A nanobody against the helical face of HypA

The surface covered in this run was made of two helices and the edge of a neighbouring β-sheet, with greasy side chains lying among small polar and charged ones. It belongs to the hydrogenase maturation factor HypA from a Chthoniobacterales bacterium, and the binder was a nanobody. All the structures and binding outcomes described here were computed, and none was measured.

Target sequence: MHEFSIASGLIEKLLDFAEKNPDKKLVEVRVAIGEFTQIEEEQLRFCYESIISEMPIAGSTLTIEAVLGKVACPHCSYSGPPKYWEGVISGTPIATLECPRCGKAARASEGEECAIRSVRYTQPNEITELTR

Starting nanobody: QVQLQESGGGLVQAGGSLRLSCAVSGSLFSVLPMDWYRQAPGKQRELVASLNPIGNTDYADSVKGRFTITRDNAKNTVYLQMNSLKPEDTAVYYCHATRFLFDPSGGADHYWGQGTQVTVSS

Computed backbone of the complex, before any changes:
Amino acid sequence: MHEFSIASGLIEKLLDFAEKNPDKKLVEVRVAIGEFTQIEEEQLRFCYESIISEMPIAGSTLTIEAVLGKVACPHCSYSGPPKYWEGVISGTPIATLECPRCGKAARASEGEECAIRSVRYTQPNEITELTR
Amino acid sequence: QVQLQESGGGLVQAGGSLRLSCAVSGSLFSVLPMDWYRQAPGKQRELVASLNPIGNTDYADSVKGRFTITRDNAKNTVYLQMNSLKPEDTAVYYCHATRFLFDPSGGADHYWGQGTQVTVSS
């Protein structure tokens, strides 16, 4: 499953961070996912939650920032949103690298992202002072 | 880096049982898909059993119902329980792990153990 592999790689990075920072508890990871990666957001979240359930990072939230696709056509100089196909499974349009103007292959100028943007965590022991 | 070390091989009579272990070094064992392969003399290496981090398993037809792959995340160890062993199960058994990259291109690193010999006498 494509989303399982992506989630596994993401979680590996987060566990490496957790190992190197044992005094911190991961609360949230934010990732950018481009439209052209064809990574299904809900399936990625499901895989993430399923894999981490018995790990030190259990309970952390995966926040997905969707990045819309843009194309640049080397054949007719079109630059802008991609052409979409009707989704066969969900009915959701699928972004393609087909030029909407001339129909030839275009290049992605945006929408290929698959990257961690940020992590948010808490530290233990910040609570015990301040009262008498 | 992931390092794998198999153990538990040996000589066993047909119909017997044996449990192979694969110790996995590194902090990331629980996210790794783990597999067992085997290679008999003069033959190509073949997949025997696979186990992904969610718990899904798959087996070669020749071992279904006789072999069971499991993992113990607390011990960073994957096991192959081999029951009703036959002479044709004689092979070097290899532990294998896949480490996927966080990358839509689908890149992966592959790690192999050194192998453990299983010999089934008739």
């Amino acid at each position: 499953m494509h989303e399982f592999s992506i989630a596994s790689g993401l979680i590996e990075k987060l566990l490496d961070f957790a190992e190197k920072n044992p005094d911190k508890k991961l609360v949230e990871v934010r990732v950018a996912i481009g439209e052209f990666t064809q990574i299904e957001e809900e399936q990625l979240r499901f895989c993430y939650e399923s894999i981490i359930s018995e790990m030190p990072i259990a309970g952390s939230t995966l926040t997905i920032e969707a990045v819309l696709g843009k194309v640049a056509c080397p054949h007719c100089s079109y630059s802008g949103p991609p052409k979409y196909w009707e989704g066969v499974i969900s009915g959701t349009p699928i972004a393609t690298l087909e030029c909407p103007r001339c129909g030839k292959a275009a290049r992605a100028s945006e929408g290929e992202e698959c990257a961690i943007r940020s992590v948010r965590y808490t530290q233990p022991n910040e609570i015990t002072e301040l009262t008498r | 880096q992931v390092q794998l070390q198999e153990s538990g091989g040996g000589l066993v009579q047909a119909g017997g049982s044996l449990r192979l272990s694969c110790a996995v070094s590194g902090s990331l064992f629980s996210v790794l898909p783990m597999d067992w392969y085997r290679q008999a003399p003069g033959k190509q290496r073949e997949l025997v059993a696979s186990l992904n981090p969610i718990g899904n398993t798959d087996y070669a037809d020749s071992v279904k119902g006789r072999f069971t792959i499991t993992r113990d995340n607390a011990k960073n160890t994957v096991y192959l329980q081999m029951n009703s062993l036959k002479p044709e199960d004689t092979a070097v058994y290899y532990c294998h792990a896949t480490r996927f990259l966080f990358d839509p291109s689908g890149g992966a690193d592959h790690y192999w153990g050194q192998g453990t010999q299983v010999t089934v006498s008739s």

Residues are numbered sequentially along each chain, not by an antibody scheme. Each mutant was made from the working design, meaning the best one so far, and compared with it.

The first mutant was Val31→Leu, in CDR1. The old valine had no contacts to speak of, since the starting nanobody could not be placed on HypA with confidence. The mutant was predicted to bind better and became the working design. It had a defined pose, with Leu31 against target Ile11, Glu12, Leu15 and Met55. Leucine reaches one carbon further than valine, which probably let it settle into this largely hydrophobic patch.

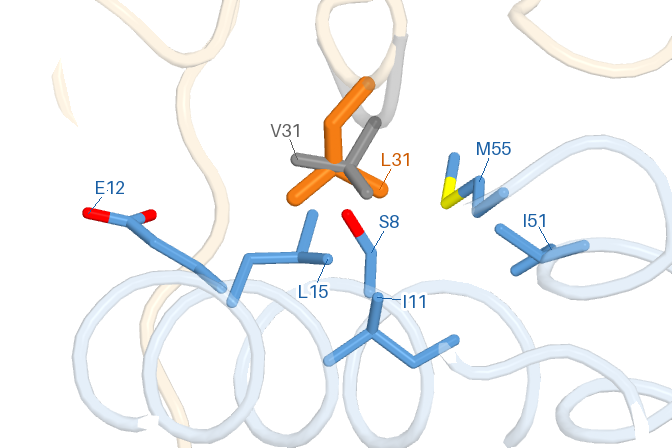
Val31→Leu near target Ile11, Glu12, Leu15 and Met55, with the old side chain in gray, the new one in orange and target residues in blue. Throughout, dashed lines are the polar contacts of just the one model drawn; the text goes by what most predictions agree on, which may be fewer bonds.

Leu101→Ala shortened a CDR3 side chain that only grazed target Ser5 and Gly9. Predicted binding was essentially unchanged, and the edit was not kept. Alanine brushed the same residues, while the binder's Pro33 picked up a contact with target Phe4. The leucine's bulk had apparently been contributing little.

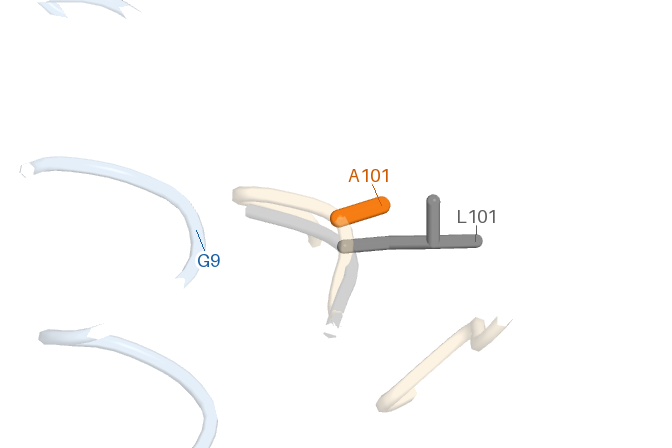
Leu101→Ala beside target Gly9.

Leu31→Ile/Phe102→Asn altered two loops at once. Leu31 sat in the patch around target Ile11, and Phe102, in CDR3, lay between helix and strand against target Ile6, Gly9, Leu10, Lys13, Cys114 and Ala115. This mutant was predicted to bind far worse, and no reliable pose remained. A small polar amide is a poor substitute for a ring in a greasy groove, and isoleucine branches closer to the backbone than leucine, so either edit could have been responsible.

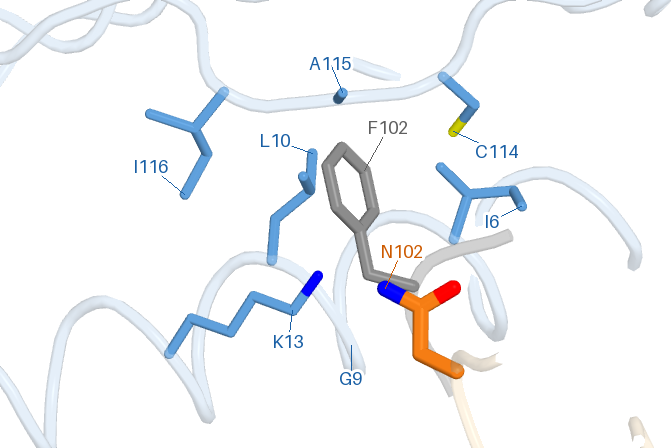
Phe102→Asn with target Ile6, Gly9, Leu10, Lys13 and Cys114 to Ile116.

Phe102→Ile replaced the ring in that same groove with an aliphatic side chain. Predicted binding was far weaker, and the nanobody again had no convincing placement. Being hydrophobic was evidently not enough here. Isoleucine's branch at the β-carbon may have made it an awkward fit against the helix at target Gly9.

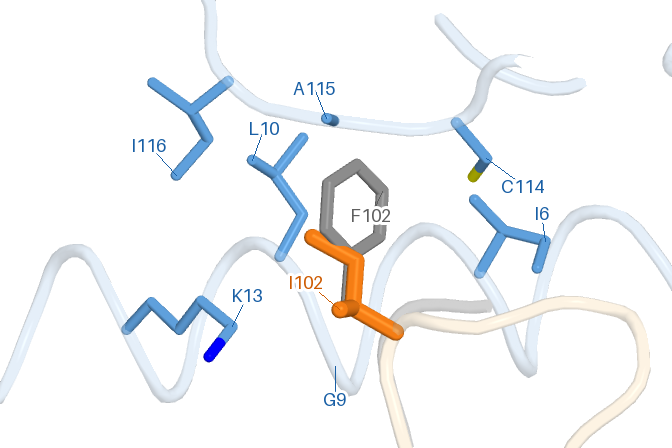
Phe102→Ile with target Ile6, Gly9, Leu10, Lys13 and Cys114 to Ile116.

In Ser27→Lys/Leu101→His, the CDR1 serine had been hydrogen-bonded to target Glu19, and the leucine had skimmed Ser5 and Gly9. The pair was predicted to bind better, and both edits were carried forward. Lys27 lay along Glu19 and formed a salt bridge with it, whereas His101 remained as peripheral as the leucine. The new charge pair is the more obvious explanation, although the lysine was never tested alone.

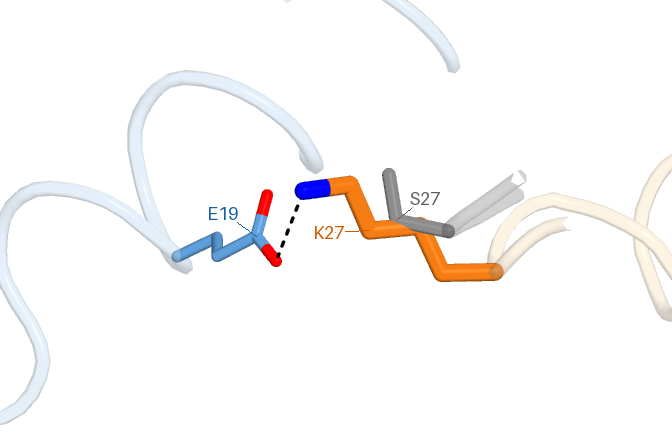
Ser27→Lys beside target Glu19.

Ser30→Arg/Pro33→Gln came next, both in CDR1. The serine had made only glancing contact with target Met55, and the proline had rested on target Phe4. Predicted binding was much stronger, and this became the working design. Arg30 now packed against Met55, while Gln33 hardly reached Phe4. The binder's Asn52 took up contact with Phe4, Pro53 met target Ile51, and the backbone of Leu31 hydrogen-bonded to target Ser8. Lys27 and Arg99 stopped packing against target Glu19 and Glu12, respectively, but kept their salt bridges to them. Arginine's long stem suits a methionine neighbour, and removing a proline may have let the loops reseat, but the two effects could not be separated.

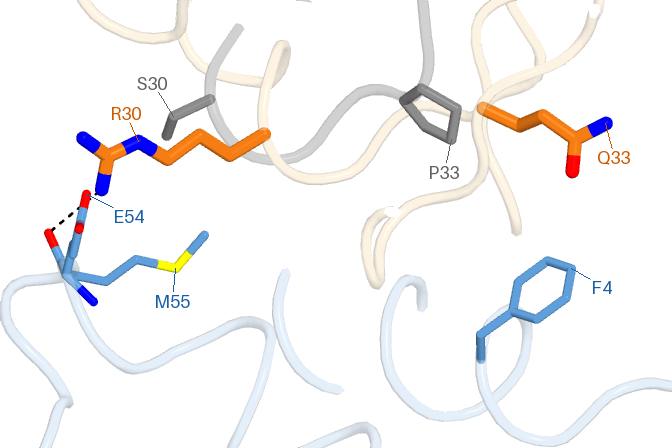
Ser30→Arg/Pro33→Gln with target Phe4, Glu54 and Met55.

Phe102→Leu/Gly106→Ile changed two CDR3 positions. By now the phenylalanine also reached target Val31 and Ile116 in its groove, whereas the glycine had no consistent contact with HypA. The mutant was predicted to bind about as well as the working design and was not adopted. Leu102 held on to target Gly9, Leu10, Lys13 and Ile116 but gave up the rest, and Ile106 found no steady partner. A ring was therefore not essential, at least in this setting. Leucine, like phenylalanine, is unbranched at the β-carbon, which may be why it fitted where isoleucine had not, though the surrounding design had also changed.

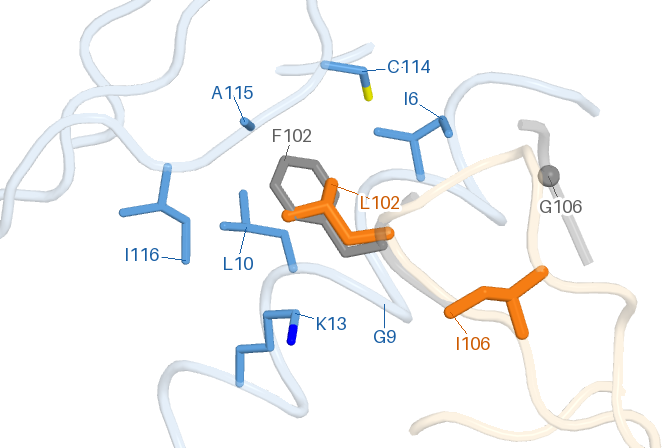
Phe102→Leu/Gly106→Ile, with target Ile6, Gly9, Leu10, Lys13 and Cys114 to Ile116 drawn.

Pro53→Asn edited the CDR2 residue that lay against target Phe4 and Ile51. Predicted binding was weaker. Yet the asparagine kept both contacts and added hydrogen bonds to target Ser8 and the backbone of Phe4, so the contacts alone did not account for the result. Proline may have been holding the loop in shape, and the new bonds may not have repaid the cost of stripping water from an amide.

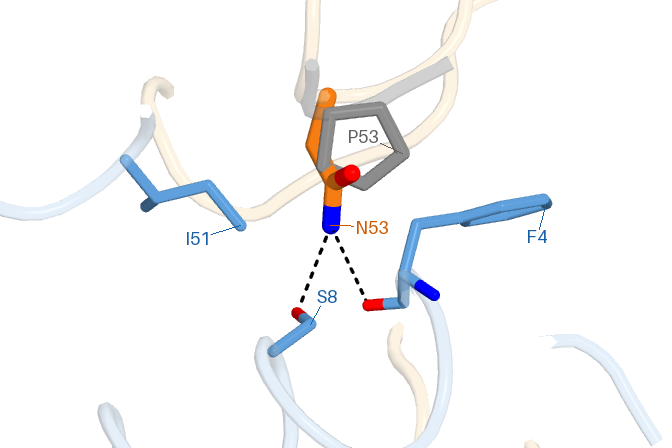
Pro53→Asn among target Phe4, Ser8 and Ile51.

Leu31→Tyr/Arg99→Asp replaced the leucine that touched target Ile11, Glu12 and Met55, along with the CDR3 arginine paired with Glu12. This one was predicted to bind worse. Tyr31 retained the leucine's contacts, including the backbone bond to Ser8, and also reached target Leu15, but Asp99 put a negative charge next to Glu12. The binder's Lys27 switched from Glu19 to Glu12, Leu28 came off Glu12, and Pro53 gained a contact with Ser8. Charge repulsion was a plausible cause, though the larger ring could have shared the blame.

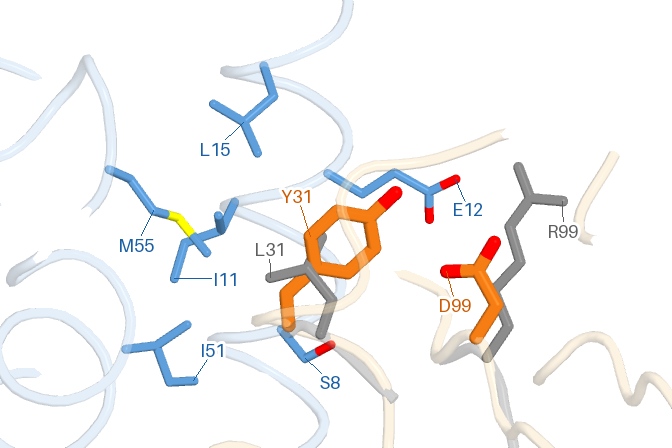
Leu31→Tyr/Arg99→Asp, with target Ser8, Ile11, Glu12, Leu15, Ile51 and Met55 drawn.

Leu31→Pro/Ile54→Met paired another edit of that leucine with one in CDR2, where Ile54 rested on target Cys47, Ser50 and Ile51 of the second helix. Predicted binding was far weaker. Pro31 kept the backbone bond and touched Ser8 and Leu15, but lost Ile11, Glu12 and Met55. Met54 extended its reach to target Phe4 and Phe46, and Lys27 and Arg99 packed against their glutamates again. None of this compensated. Proline probably left the hydrophobic patch underfilled, although a cost from the methionine could not be excluded.

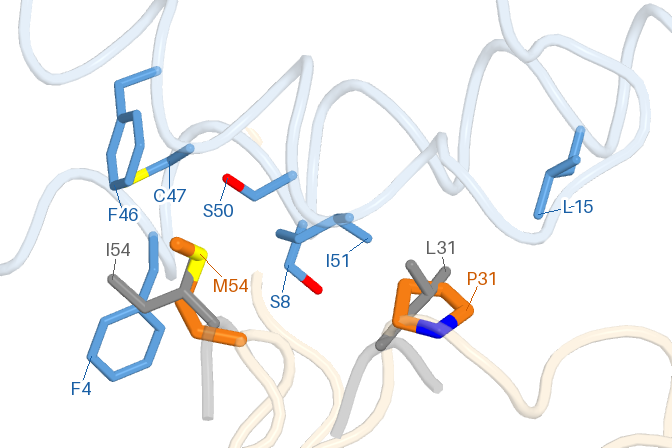
Leu31→Pro/Ile54→Met with target Phe4, Ser8, Leu15, Phe46, Cys47, Ser50 and Ile51.

Pro53→Ala/Phe102→Leu trimmed both the proline on target Phe4 and Ile51 and the ring in the groove. The mutant was predicted to bind worse. Ala53 touched only Ile51, its neighbour Ile54 lost target Cys47, and Leu102 was left with Gly9, Leu10, Lys13 and Cys114. Since leucine had been tolerated in an earlier pairing and asparagine at 53 had hurt by itself, suspicion fell mainly on the missing proline, without proof.

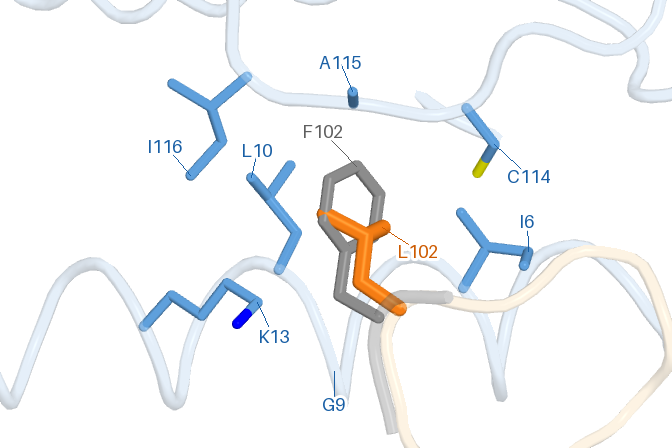
Phe102→Leu with target Ile6, Gly9, Leu10, Lys13 and Cys114 to Ile116.

Leu28→Val/Leu31→Phe changed two CDR1 leucines, one lying on target Glu12 and the other on Ile11, Glu12 and Met55. The result was much weaker predicted binding. Val28 still met Glu12, as Arg99 now did through packing, and Phe31 added target Leu15 and Ile51. However, the backbone hydrogen bond to Ser8 disappeared, as did the contact between the binder's Phe100 and Ser8. The loops may have been eased off the helix, but bulk alone would not explain that, since tyrosine had kept the bond, and the valine may have played a part.

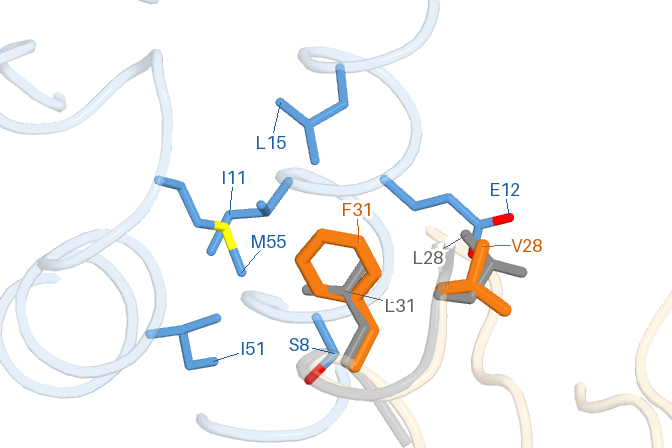
Leu28→Val/Leu31→Phe, with target Ser8, Ile11, Glu12, Leu15, Ile51 and Met55 drawn.

Arg30→Glu/Ile54→Lys reversed the charge of the residue on target Met55 and introduced a charge against Cys47, Ser50 and Ile51. The mutant was predicted to bind far worse, and its pose shifted. Glu30 scarcely reached Met55, and Lys54 left the second helix for target Phe4. The bond from Leu31 to Ser8 and the contact between Pro53 and Ile51 were both lost. Lysine probably suited that uncharged surface poorly, and glutamate may have been unwelcome near target Glu54, but neither was tested separately.

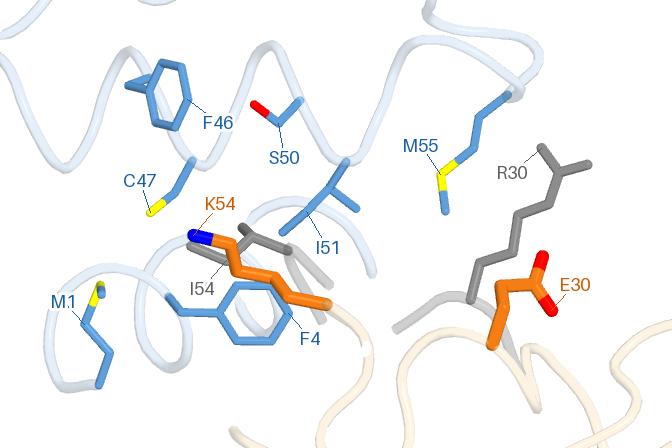
Arg30→Glu/Ile54→Lys with target Met1, Phe4, Phe46, Cys47, Ser50, Ile51 and Met55.

Pro53→Met/Phe102→Pro removed the proline from target Phe4 and Ile51 and put one in place of the groove-filling ring. Predicted binding was far weaker, with no dependable pose to inspect. Proline at 102 would be expected to leave the groove mostly empty and constrain CDR3, while methionine at 53 could have loosened CDR2.

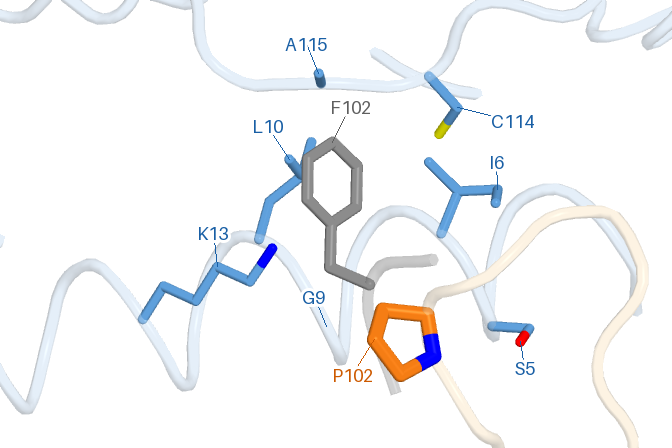
Phe102→Pro with target Ser5, Ile6, Gly9, Leu10, Lys13, Cys114 and Ala115.

Ile54→Val took one carbon from the side chain on target Cys47, Ser50 and Ile51. Predicted binding stayed about the same, and the working design was retained. Valine made the same contacts, which suggested that a compact, branched hydrophobic residue was sufficient there.

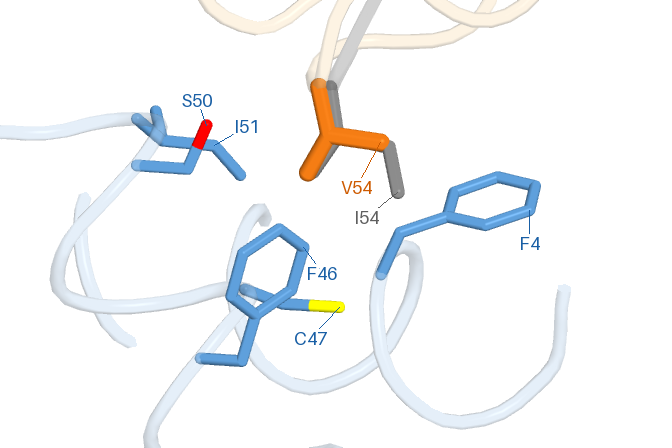
Ile54→Val with target Phe4, Phe46, Cys47, Ser50 and Ile51.

The best design overall thus carried Ser27→Lys/Ser30→Arg/Val31→Leu/Pro33→Gln/Leu101→His. It had a confidently modelled interface and was predicted to bind far better than the starting nanobody.

Final nanobody: QVQLQESGGGLVQAGGSLRLSCAVSGKLFRLLQMDWYRQAPGKQRELVASLNPIGNTDYADSVKGRFTITRDNAKNTVYLQMNSLKPEDTAVYYCHATRFHFDPSGGADHYWGQGTQVTVSS

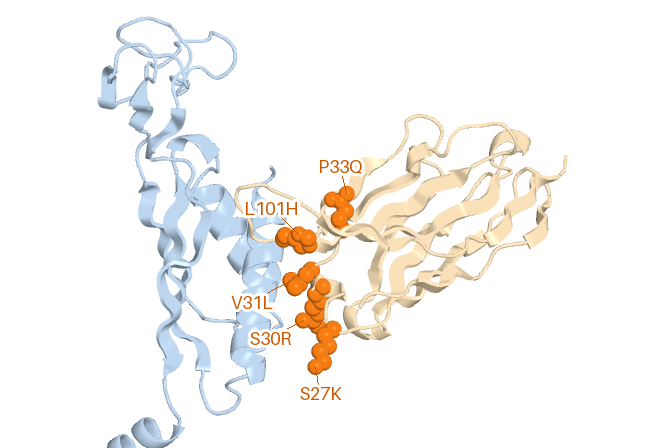
The final complex, with HypA in pale blue, the nanobody in pale orange and the side chains that differ from the start as orange spheres.

For this face of HypA, the predictions favored well-fitted hydrophobic side chains on either side of the first helix. On the binder, that meant leucine at 31 against target Ile11 and Met55, with its backbone bonded to Ser8, and phenylalanine at 102 in the groove by Gly9, Leu10 and Cys114, where leucine was a possible substitute. In CDR2 they favored proline at 53 on target Phe4 and Ile51, and isoleucine or valine at 54 on the second helix. Binder Leu28, Asn52, Phe100 and Pro104 completed the packing, while position 101 stayed peripheral. On less direct evidence, they favored Lys27 and Arg99 opposite target Glu19 and Glu12, and Arg30 along Met55, introduced together with Gln33.

The clearest things to avoid were isoleucine at 102 and asparagine at 53. Paired edits also argued against acidic residues at 30 or 99, lysine or methionine at 54, asparagine or proline at 102, and further departures from Leu31 or Pro53. Extra contacts were no guide in themselves, since several mutants touched more of the target and were still predicted to bind worse.